The surface that the nanobody covered on its target, a 2,3-diketo-5-methylthio-1-phosphopentane phosphatase from Hyphomicrobiales, was formed mainly by helices, with a few residues from adjoining loops. It combined a nonpolar patch, accessible backbone groups and a scattering of charged side chains.

Target sequence: MQVFSDFDGTISIQDVTDIVLSCFADSQWEDIEQEWKDGRIGSAECMRRQIPLIRATRHELDALLDTVAIDPGFVAFRDYCSESGLPVTVVSDGVDYFIRHVLALNGIRDLPVIANILTHRGVEGQDTYALAPSAATAGCSAGSGVCKCKVIGGIERQIYIGDGRSDFCVSGRAGLVFAKGKLAEYCRDQGISYIAFDDFTDLIPKMQAALPGIARAPRALLQSSIA

Starting nanobody (VHH) sequence: EVQLVESGGGVVQPGGSLRLSCAASGFIFGLYINYWYRQAAGIERELIASILADSVTHYVDSVKGRFTISRDNSENTMYLQMNSLRAEDTGLYYCATRDIRDKDSKRVWGQGTLVTVSS

Backbone model:
Amino acid sequence: MQVFSDFDGTISIQDVTDIVLSCFADSQWEDIEQEWKDGRIGSAECMRRQIPLIRATRHELDALLDTVAIDPGFVAFRDYCSESGLPVTVVSDGVDYFIRHVLALNGIRDLPVIANILTHRGVEGQDTYALAPSAATAGCSAGSGVCKCKVIGGIERQIYIGDGRSDFCVSGRAGLVFAKGKLAEYCRDQGISYIAFDDFTDLIPKMQAALPGIARAPRALLQSSIA
Amino acid sequence: EVQLVESGGGVVQPGGSLRLSCAASGFIFGLYINYWYRQAAGIERELIASILADSVTHYVDSVKGRFTISRDNSENTMYLQMNSLRAEDTGLYYCATRDIRDKDSKRVWGQGTLVTVSS
């Protein structure tokens, strides 16, 4: 059993890609965002078109990323998971470089991150950026950017933590779902079982209460009579 | 809802300086991005500077080194110091702010202040 968590708006206080685009991108990024909100394009195409609009040096980008806060309870949550033998992986439609930078500011350098890959070229004072899919998500053709369902092995036995629209597919399949924001609304509206949480400090006791219940009815016993 | 009021626009000769102010009716710091935009006649509004926290600033190439964005938390005001003004800087200047805690939030705009650079 593993923990998979979204990053933007779940671990991070704010959506990191949104901040980067808001500070540094040509205003065209908003028209592209509206195409996505209107359902005309998926999230993968949206971000692939938006990231090249960033007009910032690597130093300016890093300085902005230095201001991004994470949920103050997340470090304690990571420690709880480590002590409990629960590996944590970040799975995000966001940008790998942004996620790893923000985690590193908080002393977190050892979590696996599955996200879109940022490429960067600095030539003659001109920095250019592009976004490529992760090798784990290569060949994903879903226009909605729902690659999380493909990268989470044994998803029916896994814990998922999320907050937004990119988490909808996983929430219908994961063994245990912790949700806030739009994801919690979605789960409620669809009749999907979930545990609501406010922040990672609140999440810890809720996960402690849920794990003994899962352990007392192990999935292997139910499946071993068949397998 | 936050309201923004720009001031400090006027007529100035090339090479001159102006300081624009943007007074806010509510909190615009912390997890807010604050902006200055410029609109020349017949052209779409363009972003020229942004600030998040007092140390993270961004400028477009055409104003870099000449303009400085800043903010004063105690006066709930942000500023644009414009030096070495050129005729091309003529336009309507808008301040804006956005609460980045909500990824669906929209910019709140001021009404604009006119800057005319003429010899």
């Amino acid at each position: 059993m593993q923990v998979f968590s979204d990053f933007d708006g779940t671990i991070s206080i704010q959506d990191v890609t949104d901040i980067v685009l808001s500070c540094f991108a040509d205003s065209q990024w908003e028209d592209i965002e509206q195409e996505w909100k209107d359902g005309r394009i998926g999230s993968a195409e949206c971000m692939r078109r938006q990231i090249p609009l960033i007009r910032a040096t690597r130093h300016e980008l890093d300085a902005l990323l230095d201001t991004v806060a994470i949920d103050p309870g997340f470090v304690a949550f990571r420690d709880y998971c480590s002590e409990s033998g629960l590996p944590v992986t970040v799975v995000s439609d966001g940008v790998d470089y942004f996620i790893r930078h923000v985690l590193a500011l908080n002393g977190i350098r050892d979590l696996p991150v599955i996200a879109n890959i940022l490429t960067h070229r600095g030539v003659e004072g001109q920095d250019t950026y592009a976004l490529a899919p992760s090798a784990a998500t290569a060949g994903c053709s879903a226009g909605s950017g729902v690659c999380k369902c493909k990268v989470i092995g044994g998803i029916e036995r896994q814990i998922y933590i999320g907050d937004g629209r990119s988490d909808f597919c996983v929430s219908g399949r994961a063994g245990l779902v912790f949700a806030k924001g739009k994801l919690a609304e979605y789960c409620r509206d669809q009749g999907i079982s979930y545990i609501a949480f406010d922040d990672f400090t609140d999440l810890i006791p809720k996960m402690q209460a849920a794990l003994p219940g899962i352990a007392r009815a192990p999935r292997a016993l139910l499946q071993s009579s068949i397998a | 809802e936050v309201q923004l009021v720009e001031s400090g626009g006027g007529v100035v000769q090339p090479g001159g300086s102006l300081r624009l102010s943007c007074a806010a009716s509510g909190f615009i710091f912390g997890l807010y991005i604050n902006y200055w935009y410029r609109q020349a006649a017949g052209i779409e509004r363009e972003l020229i500077a942004s600030i998040l926290a007092d140390s993270v600033t961004h400028y477009v190439d055409s104003v870099k080194g000449r303009f400085t964005i800043s903010r004063d938390n105690s006066e709930n005001t942000m500023y644009l110091q414009m030096n070495s003004l050129r005729a091309e800087d003529t336009g309507l200047y808008y301040c804006a702010t956005r609460d980045i805690r909500d990824k669906d939030s929209k910019r709140v705009w001021g009404q604009g202040t006119l800057v005319t650079v003429s010899s």

Residues were numbered sequentially along each chain, without an antibody numbering scheme. All structures and binding effects were predicted by computation, and none was measured.

In the starting complex, CDR1 and CDR2 of the binder covered target residues S22, C23, F24 and L64 and formed hydrogen bonds to the target's backbone. CDR3 rested against target I19 and made salt bridges to target D18, E30, K37 and K182. Each variant was built on, and compared with, the best design so far, called the template.

The first substitution, V56→L, lengthened a CDR2 side chain that lay against target L64. Introducing it decreased the predicted affinity, and the starting design remained the template. The leucine touched target A63 in place of L64, suggesting that its extra reach had traded one nonpolar contact for a less useful one.

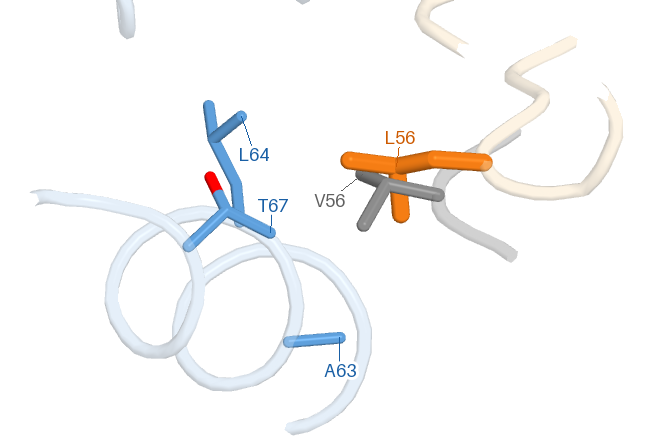
V56→L beside target A63, L64 and T67, with the old side chain in gray, the new one in orange and target residues in blue. These views use one predicted model apiece and draw its polar contacts as dashes; only those that persist from model to model count as bonds in the text.

The next variant paired I33→V, at a CDR1 residue touching target S22 and C23, with V56→I, at the contact with target L64. The predicted outcome was a gain in binding, and the variant became the template. V33 retained only the C23 contact, while I56 reached target F24 and A63 as well as L64. Isoleucine keeps the β-branch of valine while adding a carbon, which may have let it fill this patch better than leucine had. The gain, however, could not be divided between the two substitutions.

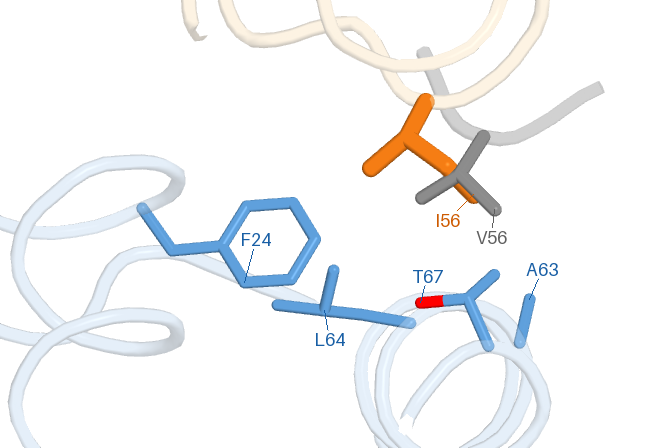
V56→I with target F24, A63 and L64, and nearby T67.

In CDR3, R101→Y replaced an arginine that only grazed target Q14. Calculations indicated that it strongly disfavored complex formation, and it was dropped. The tyrosine settled against target I13 and Q14, so the contacts alone did not explain the loss. A rigid ring may have been harder to accommodate beside this target loop than a flexible chain.

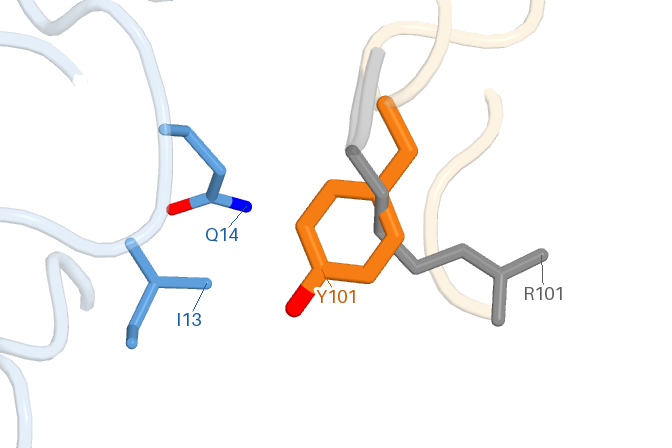
R101→Y beside target I13 and Q14.

Y35→Q and D104→Q were made together. Binder Y35 had leaned on target S22 and hydrogen-bonded to its backbone, while binder D104 had formed a salt bridge with target K182. Incorporating the pair was predicted to reduce affinity sharply, and the template was kept. No reliable binding geometry emerged. Glutamine offers neither the ring of tyrosine nor the charge of aspartate, so either substitution could have been responsible.

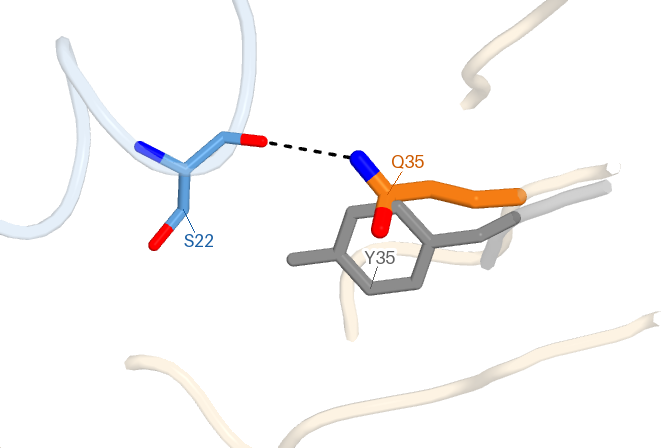
Y35→Q next to target S22.

I100→W put the largest side chain at a CDR3 position in contact with target I19. Predicted binding went far down, and isoleucine stayed. The variant could not be placed on the target with confidence. The space against this helix may have been too confined for a broad, inflexible indole.

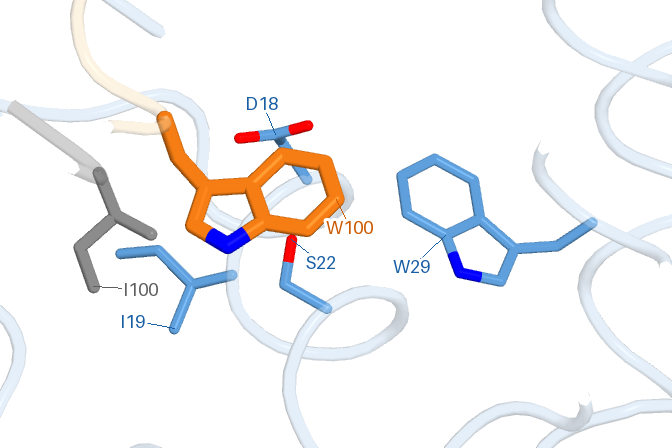
I100→W laid onto the template's pose, with target D18, I19, S22 and W29.

Another variant combined V33→Q, at the contact with target C23, and I100→L, at the contact with target I19. It was expected to bind much more loosely than the template and was discarded. Its orientation on the target was uncertain. Glutamine brought a polar amide to a nonpolar contact, and leucine moved a branch point, but their effects could not be separated.

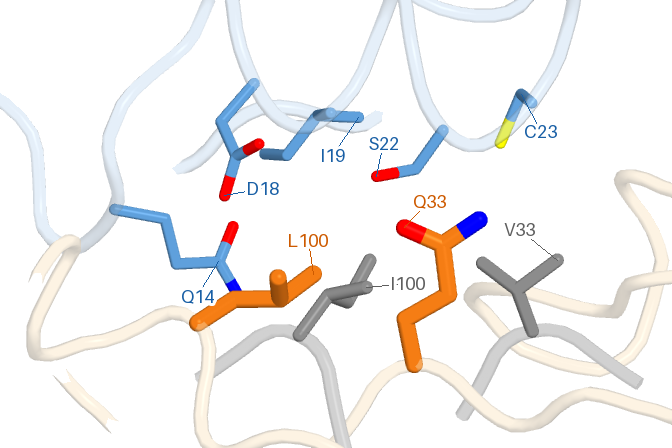
I100→L and V33→Q among target Q14, D18, I19, S22 and C23.

S50→I altered a CDR2 serine that hydrogen-bonded to the backbone of target C23. Introducing it greatly decreased the modelled affinity, so serine was retained. No dependable arrangement of the complex was found. Isoleucine has no hydroxyl and needs more room, and it probably both removed the bond and crowded a close approach to the target's main chain.

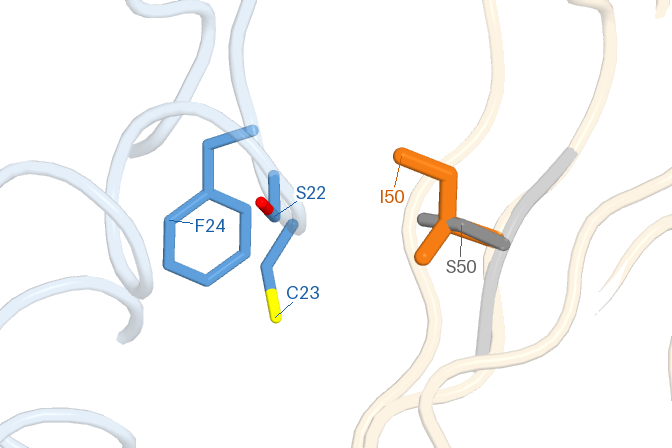
S50→I superimposed on the template's pose, with target S22, C23 and F24.

Y35→V and S50→A changed the binder residues bonded to the backbone of target S22 and C23, respectively. Relative to the template, the computed outcome was a large loss, and neither was carried forward. The binder again lacked a well-defined position. Both replacements were smaller than the originals, so missing hydrogen bonds and lost ring packing were likelier causes than crowding.

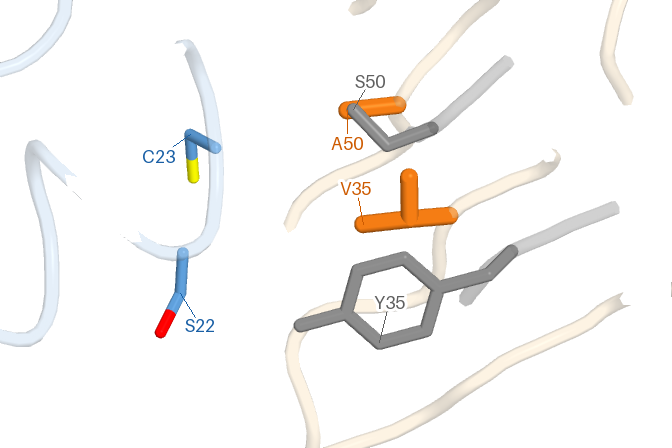
Y35→V and S50→A beside target S22 and C23.

L31→T in CDR1 and R101→S in CDR3 shortened two side chains that merely brushed target Q14. Calculations indicated that the pair was roughly neutral toward complex formation, and the template was left as it was. Both new residues stayed at the fringe of Q14, and binder K103 gained a salt bridge to target D15 without evident net benefit. The arginine at 101 thus seemed dispensable, implying that the earlier loss there had come from adding tyrosine.

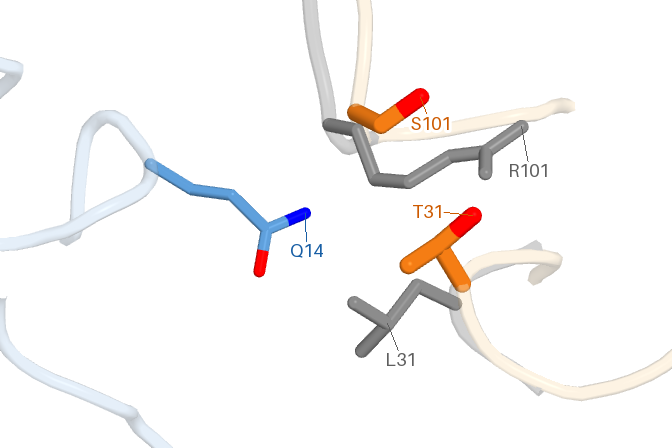
L31→T and R101→S near target Q14.

Y35→E placed an acid at the contact with target S22 and its backbone, while I56→V trimmed the residue touching target F24, A63 and L64. Incorporating both was predicted to reduce affinity severely, and the variant was set aside. It yielded no trustworthy model of the interface. Valine at 56 had been compatible with the starting complex, so suspicion fell more on the glutamate, although no variant changed Y35 alone.

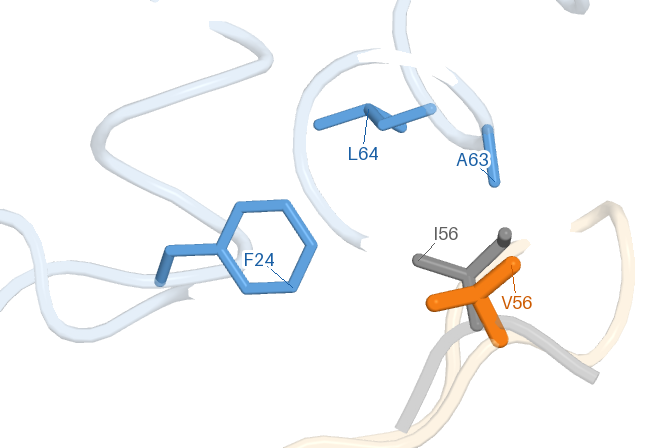
I56→V laid onto the template's pose, with target F24, A63 and L64.

I100→M offered target I19 an unbranched side chain in place of isoleucine. Predicted binding was essentially flat, and the template kept I100. Methionine touched target D18 and S22 in addition to I19, and binder L31 made firmer contact with target Q14. A flexible chain apparently fitted where tryptophan had not, but the wider contact brought no advantage.

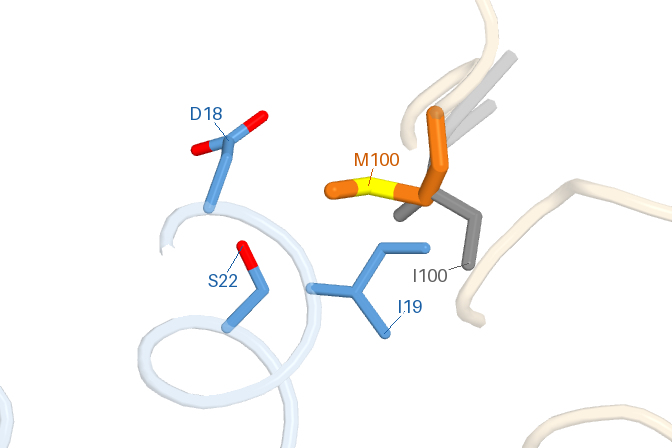
I100→M against target D18, I19 and S22.

R107→K exchanged one positive side chain for another in CDR3, where the arginine both lay against target E30 and formed a salt bridge with it. This variant was predicted to bind more tightly and became the template. Lysine preserved the salt bridge without the additional packing. The charge pair seemed to be what mattered here, although the contacts did not reveal why lysine served better.

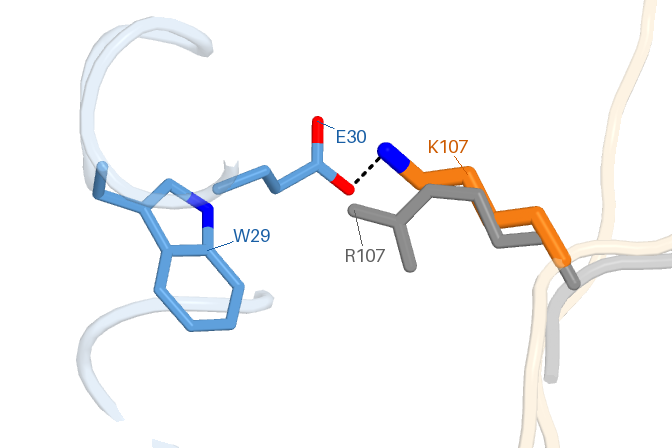
R107→K beside target W29 and E30.

L31→N, at the edge of target Q14, was then combined with K107→R, at the salt bridge to target E30. Introducing them decreased the computed affinity, and the template was unchanged. Asparagine remained marginal to Q14, and arginine still paired with E30. The result agreed with the preference for lysine just seen, though N31 may also have contributed.

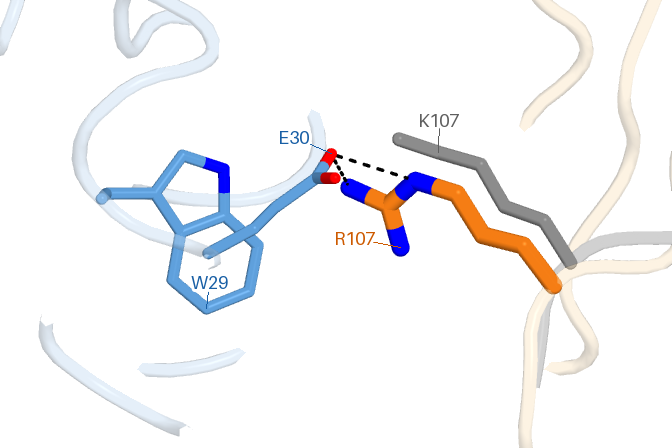
K107→R with target W29 and E30.

L52→P changed a CDR2 residue resting on target C23, and R101→E reversed a charge at the periphery of target Q14. The predicted outcome against the template was a heavy loss, and both were rejected. Proline still touched C23 and glutamate skimmed target I13 and Q14, but binder I56 lost its contact with target F24. Proline may have distorted CDR2, or the new acid may have been unwelcome near target D15 and D18.

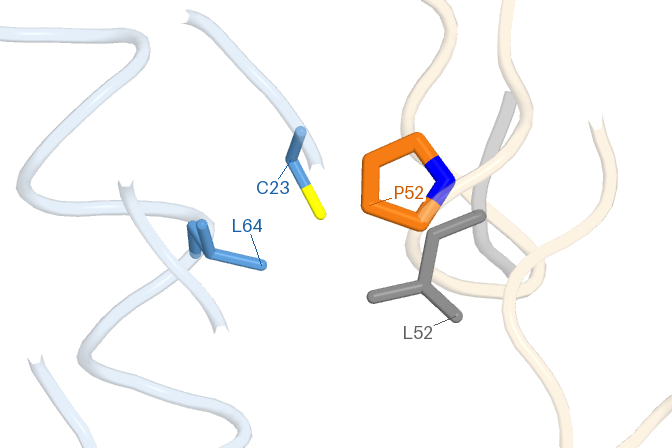
L52→P beside target C23 and L64.

K103→V and K107→N removed two positive charges from CDR3. In the template, K103 lay along target D15 and D18 and formed a salt bridge with D15, while K107 paired with target E30. Calculations indicated that the substitutions strongly disfavored complex formation, and both lysines were kept. No convincing bound geometry was obtained. Weaker attraction to these acidic residues was a plausible cause, with the share of each lysine unresolved.

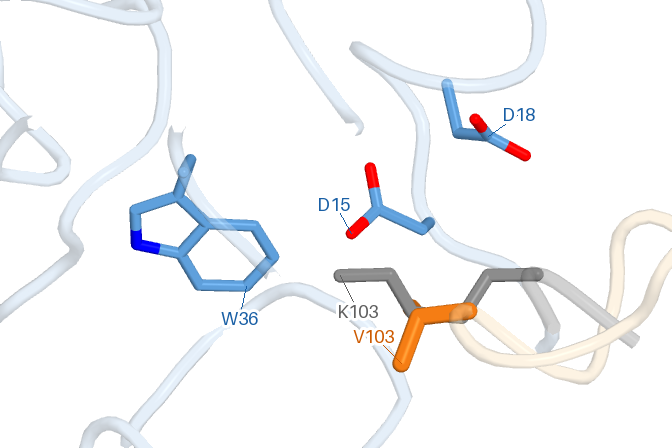
K103→V with target D15, D18 and W36.

L52→Y and A53→L enlarged adjacent CDR2 residues, of which the leucine had touched target C23 and the alanine had made no consistent contact. Incorporating them was predicted to boost affinity, and the variant became the template. Y52 spanned target C23 and L64, L53 reached target T67, and binder V33 picked up a contact with target S22. Together the larger side chains probably covered the nonpolar patch more completely, although neither was tested alone.

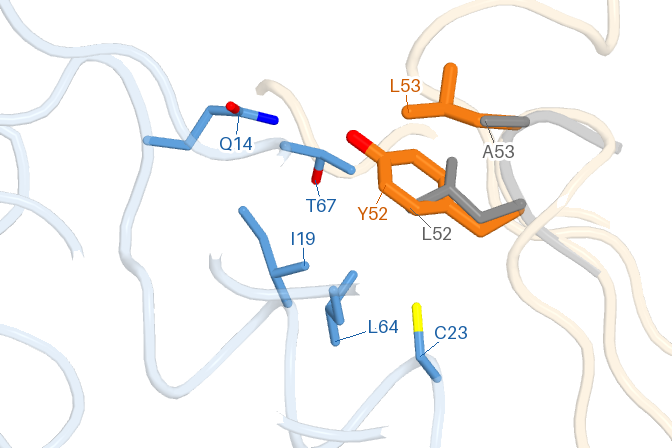
L52→Y and A53→L with target Q14, I19, C23, L64 and T67.

This variant was the best design overall. It carried I33→V, L52→Y, A53→L, V56→I and R107→K, had a confidently modelled interface, and was predicted to bind far better than the starting nanobody.

Final sequence: EVQLVESGGGVVQPGGSLRLSCAASGFIFGLYVNYWYRQAAGIERELIASIYLDSITHYVDSVKGRFTISRDNSENTMYLQMNSLRAEDTGLYYCATRDIRDKDSKKVWGQGTLVTVSS

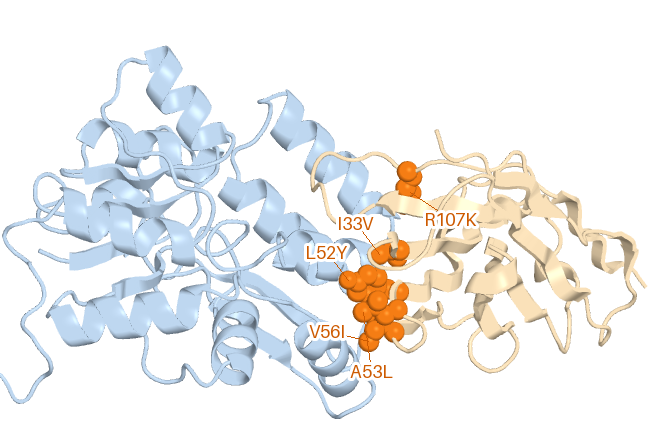
The final complex, with the target in pale blue, the binder in pale orange and the side chains that differ from the start as orange spheres.

Taken together, the predictions favored a binder that covered target C23, F24, A63, L64 and T67 with well-fitted, largely nonpolar side chains: valine at 33 with isoleucine at 56, and tyrosine at 52 with leucine at 53. They favored keeping binder Y35 and the small, polar S50 for hydrogen bonds to the backbone of target S22 and C23, and a medium-sized hydrophobic residue, isoleucine or methionine, at 100 against target I19. Complementary charges completed the interface, with lysines at binder positions 103 and 107 facing target D15 and E30, and binder D104 facing target K37 and K182. Binder H58, against target F24 and R55, and binder R98, paired with target D18, also contributed contacts but were never varied.

The predictions disfavored leucine at 56, isoleucine at 50, tryptophan at 100 and tyrosine at 101. They also disfavored the paired substitutions that replaced Y35, removed both lysines, put glutamine at 33 with leucine at 100, or put proline at 52 with glutamate at 101. Added bulk accompanied better predicted binding where CDR2 extended its existing contacts across the nonpolar patch, whereas extra contacts from positions 100 and 101 brought no gain.